The target, diaminobutyrate--2-oxoglutarate aminotransferase from a Planctomycetota bacterium, poses a problem of mixed chemistry. Its site combines alanine-rich helices, which offer small nonpolar patches and backbone groups, with polar loops and a charged tail. A nanobody has to cover the nonpolar parts while finding partners for the polar ones. All structures and binding outcomes here are computed, not measured.

Target sequence: MRLRGACLRLPVTEPTSLIESIFWDCLGHKHYTRLEGGAAEPEYFPADTAASRPARIVYRQNFIASAFHEVAHWCIAGAQRRKQADFGYWYEGDGRDQQAQGRFLQVEVRPQAVESFFHAAWGSTFHPSLDNLHGPAGDVRAFAQAIADERQRLQRQCLPPRAAIFAQALANAPQGDSKP

Starting nanobody: QVQLVETGGGLVQTGGSLRLSCKASGRISSINRMGWFRQAPGKERDFVAKIVLLLDITTYADSVKGRFTISRDNASNMVYLLMNNLKPEDTAVYYCAARRPRESENELRPRYDYWGQGTQVTVSS

Predicted complex (target, then binder):
């Protein structure tokens, strides 16, 4: 029998590769869903049972914040939403009008509050995502406050079930914070 | 800055129990997790337990699971390590540590930013 990897050197693992493995182990195999990076824009693809391909949560490039953001949306999405590709839900183009921006802010508060718990569990800094926001500074502060309020509500009540599982797995990950 | 002070170390017999305490003070709103490490003579500092403050999620080294419990009291800014069924191998200086969130995953600095001075735990045979 030939020994694979005779020198036993392991490559440096990208943080997002570890995060993808964590997602699969704690949620992905059960929900037949994979977390994948490398895209120019995030996307969600429902499972293709005819091709035996899992659903795919695709995040932007190798950005950890993008991965957590997309998983947060996925954790909130109901079963029916997860059967559909949802390009419009997650992204709107630059230059949206004030009414479209208001709708964006309303739908983004809870996912970004959930995302902030993933950052806390992982040990990274959460920054609210205000993509293409050109409105008054008051709108930015109101949005950040809404996220903070939702974060407090989730602390008192509970995270969505899939989000709680992922946050626990992130916090337990062997990412090196078991070293001084 | 954040200051951490450990108390509660001492001498205990095998099978005994001890509770360590860590008082955090200063700019404590800037930290998102705290932990316990230990260093036996001639060895490197080893992980014991950690707690993620926002979520109260706890993690333990395999060698202490089921025997040690990390907990906190948010009102007093205290973190505790309850150590049961102590063994001679648990003899070490125990350190409390705290960590700020990271801005970049490529940050290679020490994972914990603040450390206490340590408290000695000695478990006699």
């Amino acid at each position: 029998m030939r020994l694979r990897g005779a020198c036993l050197r392991l490559p440096v693992t990208e943080p997002t590769s570890l995060i993808e493995s964590i997602f699969w182990d704690c949620l992905g195999h059960k929900h037949y869903t994979r977390l994948e990076g490398g895209a120019a824009e995030p996307e969600y693809f429902p499972a293709d049972t005819a091709a035996s391909r899992p659903a795919r949560i695709v995040y932007r490039q190798n950005f950890i914040a993008s991965a957590f953001h997309e998983v947060a949306h996925w954790c909130i999405a109901g079963a029916q939403r997860r059967k559909q590709a949802d390009f419009g839900y997650w992204y709107e183009g630059d230059g949206r009008d004030q009414q479209a921006q208001g709708r964006f802010l309303q739908v983004e508060v809870r996912p970004q509050a959930v995302e902030s718990f993933f950052h806390a569990a992982w040990g990274s800094t959460f920054h609210p995502s205000l993509d293409n926001l050109h409105g008054p500074a008051g709108d930015v502060r109101a949005f950040a406050q809404a996220i903070a309020d939702e974060r407090q509500r989730l602390q008192r009540q509970c995270l969505p079930p899939r989000a709680a599982i992922f946050a626990q797995a992130l916090a337990n990950a062997p990412q090196g914070d078991s070293k001084p | 800055q954040v200051q951490l002070v450990e108390t509660g170390g001492g001498l205990v017999q095998t099978g005994g129990s001890l509770r360590l305490s860590c008082k955090a003070s200063g700019r404590i709103s800037s930290i998102n997790r705290m932990g316990w490490f230990r260093q036996a003579p001639g060895k490197e500092r080893d992980f014991v337990a950690k707690i993620v403050l926002l979520l109260d999620i706890t993690t333990y080294a395999d060698s202490v699971k089921g025997r040690f419990t990390i907990s906190r009291d948010n009102a007093s800014n205290m973190v505790y390590l309850l150590m049961n069924n102590l063994k001679p191998e648990d003899t070490a200086v125990y350190y409390c540590a705290a960590r700020r969130p990271r801005e970049s995953e490529n940050e290679l600095r020490p994972r914990y930013d603040y450390w206490g001075q340590g408290t000695q735990v000695t478990v006699s045979s």

Numbering is sequential along each chain. Every edit is in the binder, and each mutant is compared with the template, the best design so far.

Incorporating N to H at position 32, V to G at position 52 and L to V at position 55 is predicted to reduce affinity sharply. The mutant has no reliable pose. In the template, L55 rests on target F117 and A121, while N32 and V52 only graze the same helix. Shortening two CDR2 side chains may remove support there, though no edit is isolated.

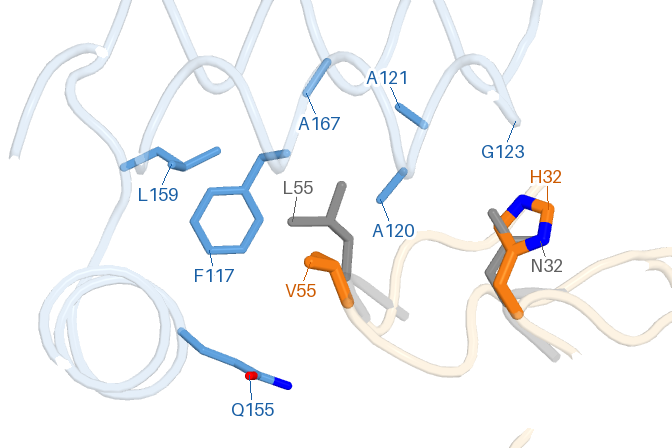
Edits L to V at 55 and N to H at 32 near target F117, A120 and A121, with old side chains gray, new ones orange and target residues blue. In every panel, a dashed line is a polar contact in that particular model; the description keeps to bonds found in a majority of the models.

Once L to P at position 54 and L to F at position 55 are adopted, the binder is expected to bind more loosely. Proline keeps the backbone hydrogen bond to target Q155 but gives up leucine's packing. F55 reaches target R151 and Q155, yet the pose moves and binder R33 loses its salt bridge to target D177.

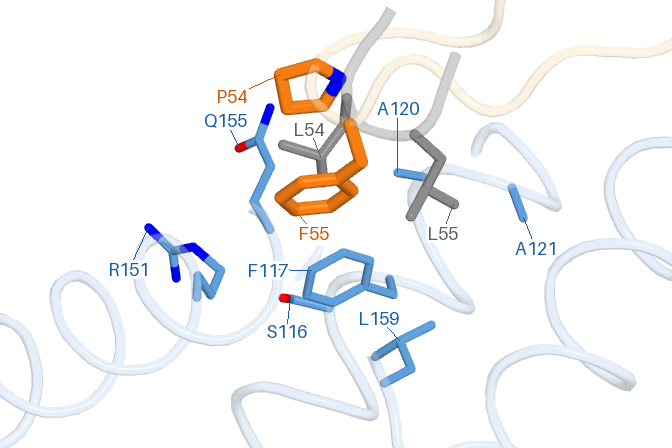
Edits L to F at 55 and L to P at 54 near target F117, R151 and Q155.

By the model's reckoning, the mutant with R to H at position 102, E to W at position 105 and R to K at position 111 is a weaker binder than the template. H102 keeps the backbone bond to target G123 but loses those to T125. W105 lies against target F63 and I64 without glutamate's hydrogen bond to W122, and K111 makes no lasting contact. The lost hydrogen bonds plausibly outweigh the aromatic packing.

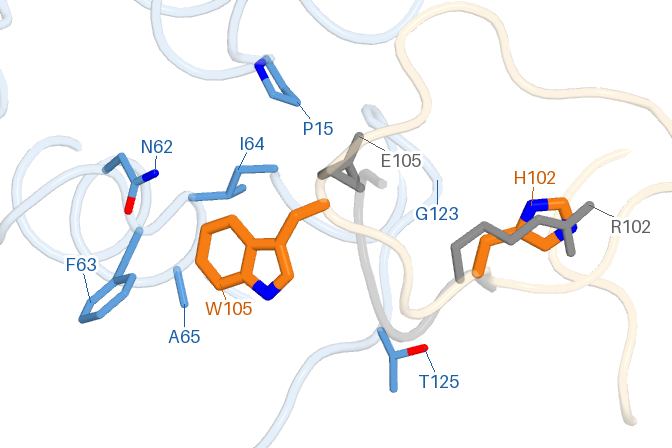
Edits E to W at 105 and R to H at 102 near target F63, I64, G123 and T125.

I to P at position 57 and T to M at position 59, when placed in the template, shift predicted binding unfavorably. Isoleucine spans target A167, Q168 and A171, whereas proline reaches only A171. Methionine lacks the hydroxyl that bonds to target N172. Either loss could weaken the hold on this helix.

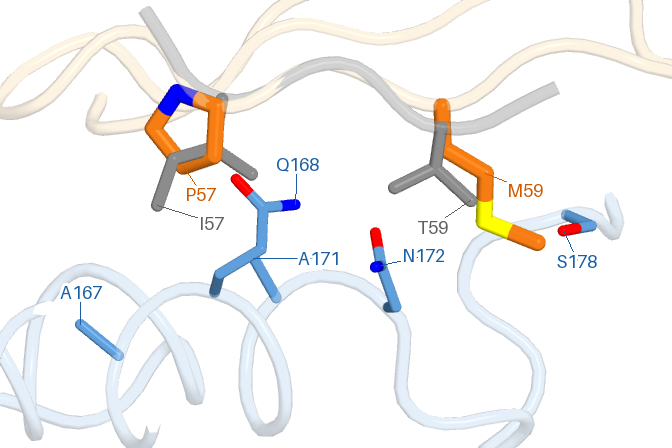
Edits I to P at 57 and T to M at 59 near target A167, A171 and N172.

Once Y to R at position 112 is made, the modelled interaction is undermined. Tyrosine hydrogen-bonds to the backbone of target D177, but arginine finds no stable partner, even with that acid nearby. Binder framework residues F37 and R45 also lose packing on the target's tail, suggesting that the ring helps seat it.

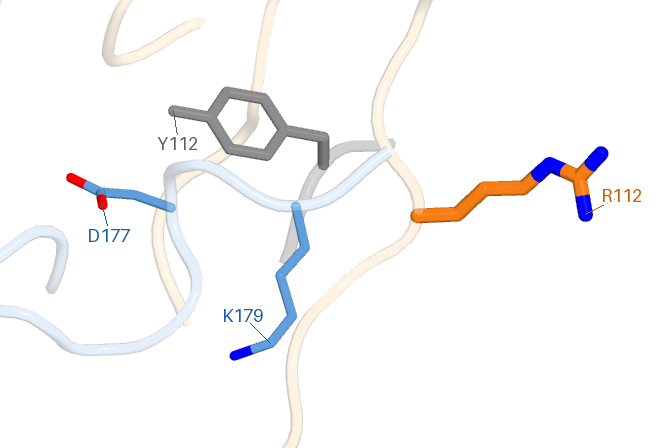
Edit Y to R at 112 near target D177 and K179.

The binder is next altered by V to I at position 52 and R to Y at position 102. Its predicted grip stays about as it was. I52 sits more fully on target A121 and A171. Y102 keeps the backbone bonds to target G123 and T125, adds packing along W122 to S124, and hydrogen-bonds to W122. The contacts do not explain why these additions bring no gain, and neither edit is kept.

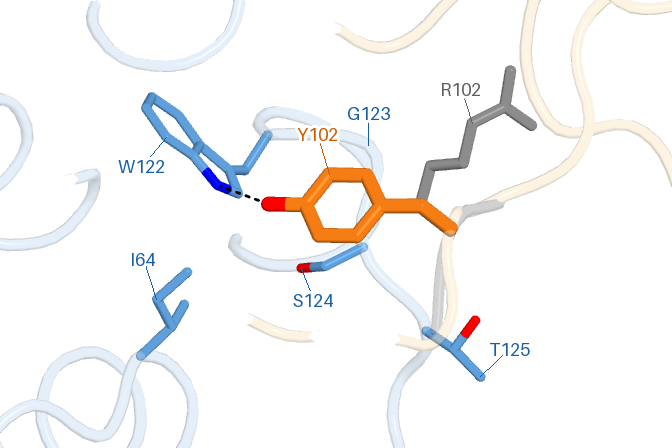
Edit R to Y at 102 near target W122, G123, S124 and T125.

Incorporating V to F at position 52 is expected to reduce affinity severely. No dependable pose emerges. Valine only brushes target A120, A121 and A171, but that gap seems too narrow for a ring.

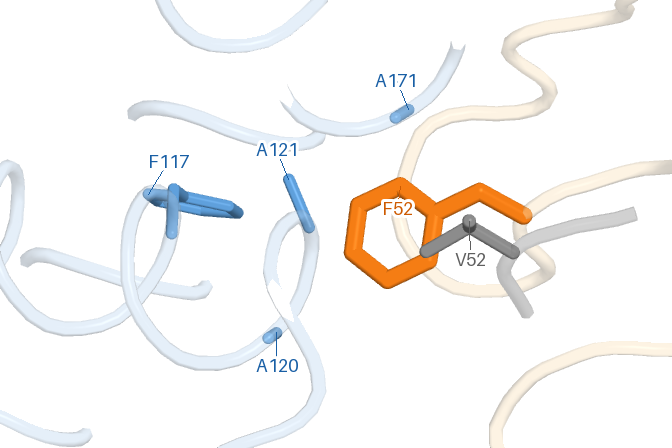
Edit V to F at 52 near target A120, A121 and A171.

With N to Q at position 32 and E to R at position 105 adopted, the binder is predicted to bind more loosely. Q32, like asparagine, merely skims the target. R105 gives up glutamate's packing on target I64 and W122 and its hydrogen bond to W122, making it the likelier cause.

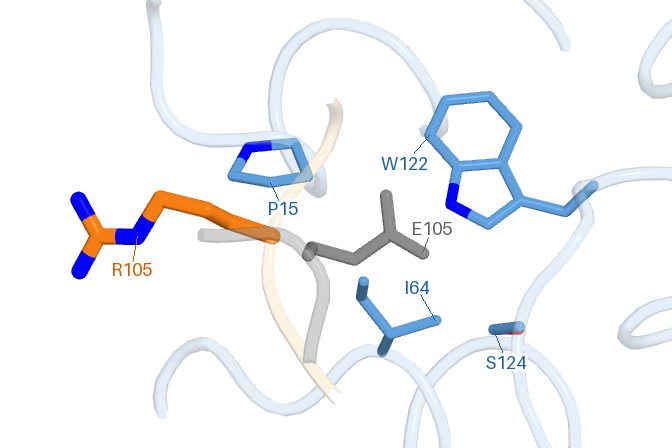
Edit E to R at 105 near target P15, I64 and W122.

By the model's reckoning, the mutant with L to E at position 54, I to L at position 57 and R to K at position 99 is a stronger binder than the template. E54 trades nonpolar packing for a salt bridge with target R151 and keeps its backbone bond to Q155. L57 covers the same patch as isoleucine, while K99 loses arginine's salt bridge to target D177. The new charge pair is a plausible source of the gain, and all three edits enter the template.

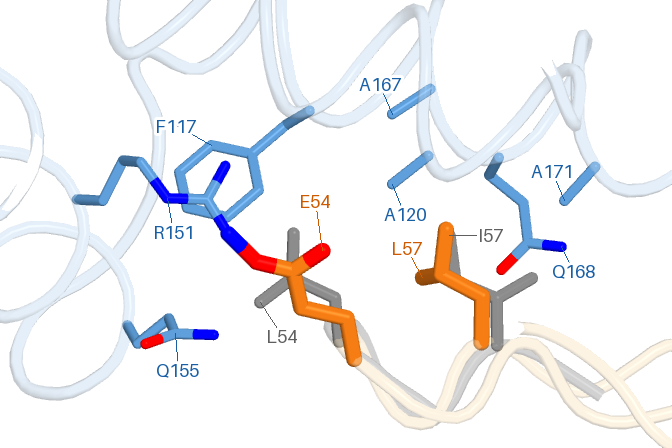
Edits L to E at 54 and I to L at 57 near target R151, Q155, A167 and A171.

L to G at position 57, placed in this template, shifts predicted binding very unfavorably. The model finds no convincing pose. Glycine has no side chain to cover target A167, Q168 and A171, and may also loosen CDR2.

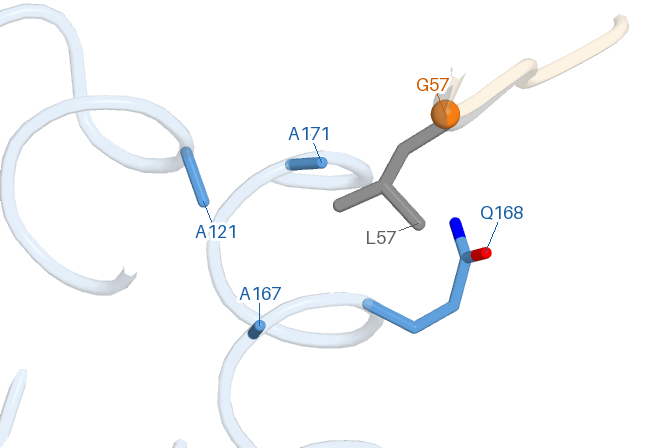
Edit L to G at 57, laid onto the earlier design's pose, near target A167, Q168 and A171.

Once E to I at position 54 and L to V at position 108 are made, the computed interaction is undermined. I54 regains packing on target F117 but forfeits the R151 salt bridge, and the shorter V108 loses touch with target P15. This fits a preference for an acid at 54, although the second edit clouds the comparison.

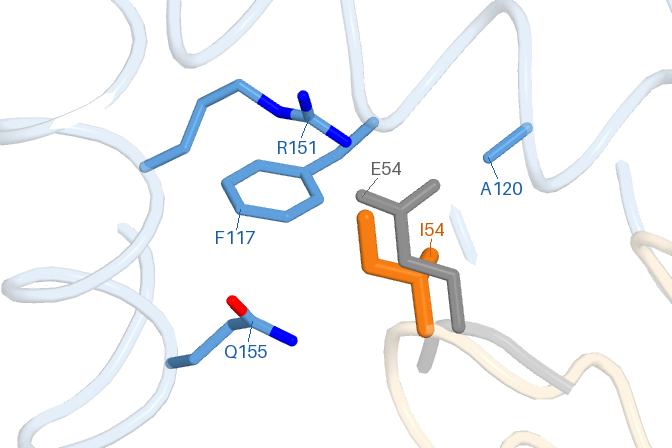
Edit E to I at 54 near target F117, R151 and Q155.

The binder is then altered by R to S at position 111. Its predicted grip is thereby tightened. Arginine hydrogen-bonds to the backbone of target K179, while serine only grazes G176, so the contacts do not account for the gain. Removing a long cation beside a lysine may help. S111 joins the template.

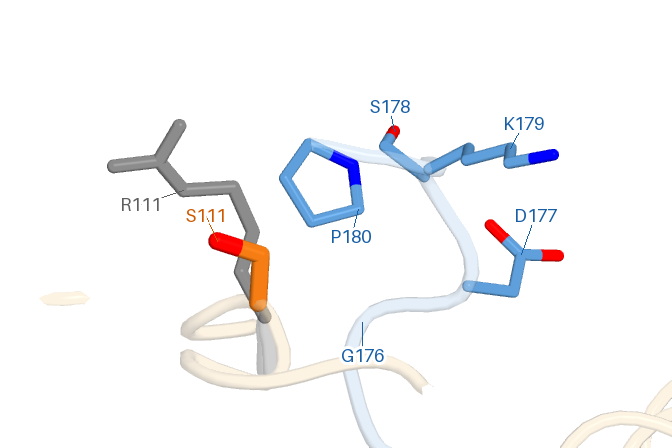
Edit R to S at 111 near target G176, K179 and P180.

Incorporating V to M at position 52, T to Q at position 58 and P to T at position 101 is predicted to reduce affinity greatly. M52 adds packing on target A120, Q58 keeps the backbone bond to target Q168, and T101 settles on target S124 and T125. Nothing here explains the drop, though crowding at 52 or a less rigid CDR3 could contribute.

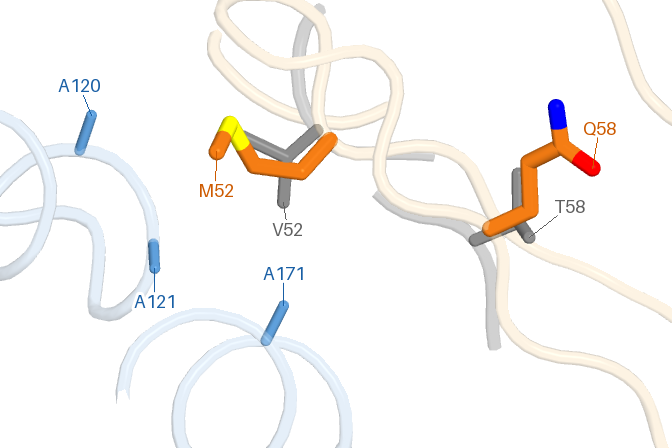
Edits V to M at 52 and T to Q at 58 near target A120, A121 and A171.

Once R to P at position 33, K to S at position 50 and L to V at position 108 are adopted, the binder is expected to bind far more loosely. R33 and K50 donate hydrogen bonds to the backbone of target A121 and of target A171 and A173, respectively, and their replacements make neither link. V108 leaves target P15 and L18, and the pose shifts. Long cations probably suit the carbonyls exposed at these helix ends.

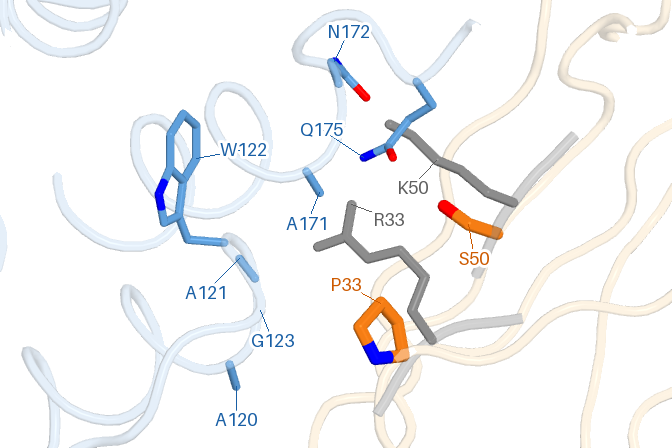
Edits K to S at 50 and R to P at 33 near target A120, A121 and A171.

By the model's reckoning, the mutant with T to E at position 59 and E to D at position 103 is a much weaker binder than the template. E59 still touches target N172 but no longer hydrogen-bonds to it. The shorter D103 keeps its bond to target T125 and loses the one to H127. Both contacts seem to depend on precise reach.

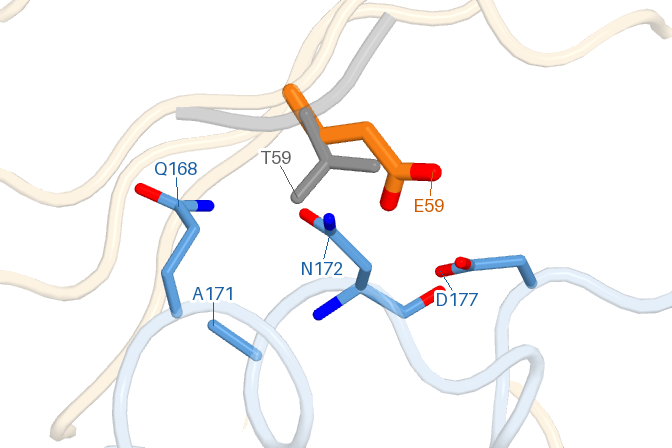
Edit T to E at 59 near target N172 and D177.

R to M at position 102 and E to P at position 105, when placed in the template, shift predicted binding favorably. M102 keeps the backbone bonds to target G123 and T125 and packs along W122 to S124. E105 has only a slight hold in this template, whereas proline nestles against target I64, A65, H119 and S124, with a backbone bond to W122. Binder N106 also gains bonds to the backbone of target N62 and I64. Tyrosine at 102 packs similarly without a gain, which hints that proline matters more. Both edits are carried forward.

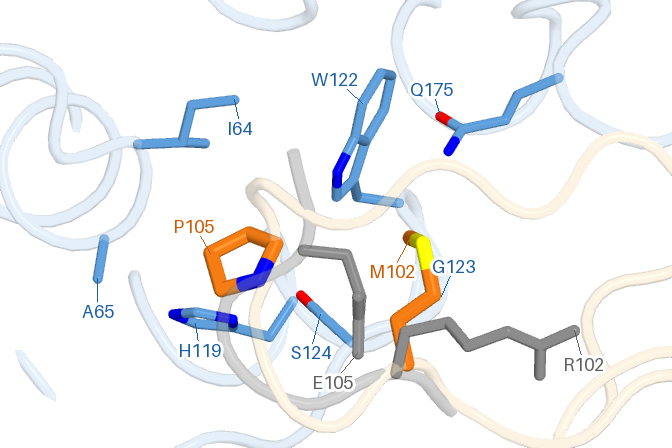
Edits R to M at 102 and E to P at 105 near target I64, A65, H119 and W122.

Once R to P at position 33, V to L at position 52 and P to E at position 105 are made, the modelled interaction is badly undermined. P33 again loses the bond to target A121, and E105 keeps only target I64 from proline's pocket. L52 adds packing on target A120, but may crowd the helix. The blame cannot be apportioned.

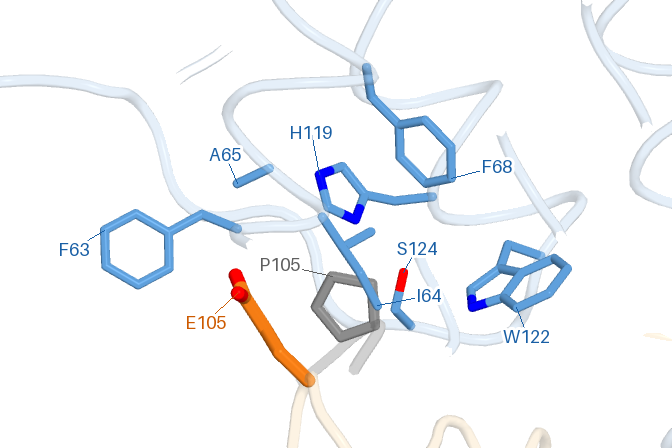
Edit P to E at 105 near target I64, A65, H119 and W122.

The binder is altered by L to P at position 108. Its predicted grip remains about the same. Leucine's packing on target P15 disappears, so that contact appears dispensable in this template. The edit is not kept.

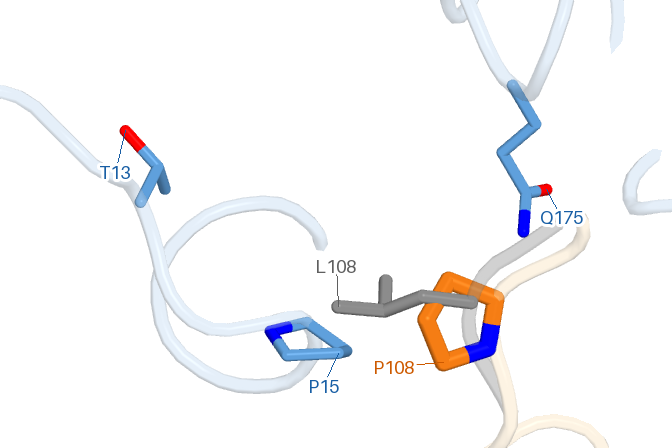
Edit L to P at 108 near target T13, P15 and Q175.

The best design carries E54, L57, K99, M102, P105 and S111. It is predicted to bind far better than the start, with a confidently modelled interface.

Final nanobody: QVQLVETGGGLVQTGGSLRLSCKASGRISSINRMGWFRQAPGKERDFVAKIVLELDLTTYADSVKGRFTISRDNASNMVYLLMNNLKPEDTAVYYCAAKRPMESPNELRPSYDYWGQGTQVTVSS

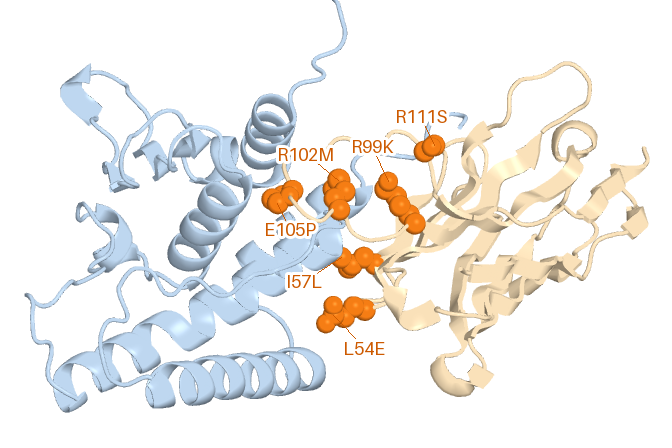
The final complex, with the target pale blue, the binder pale orange and side chains that differ from the start as orange spheres.

The predictions favor a binder that pairs compact nonpolar packing with hydrogen bonds to the target's backbone. Binder R33 and K50 supply long donors at the helix ends, and K50 also pairs with target D177. CDR2 does best with valine or isoleucine at 52, an acid at 54 facing target R151, leucine at 55 on target F117, a branched aliphatic residue at 57 on target A167 to A171, and threonine at 59 for target N172. In CDR3, the predictions favor backbone pairing from 102 to target G123 and T125, a glutamate at 103 that reaches target H127, and proline at 105 against target I64. Beside the target's tail they favor a small residue at 111 and tyrosine at 112, with the binder's framework residues packing alongside.

The clearest things to avoid are a ring at 52, glycine at 57 and arginine at 111 or 112. Proline at 33 and the loss of the polar contacts at 50, 59 and 103 also look costly, though these are seen only in combined edits.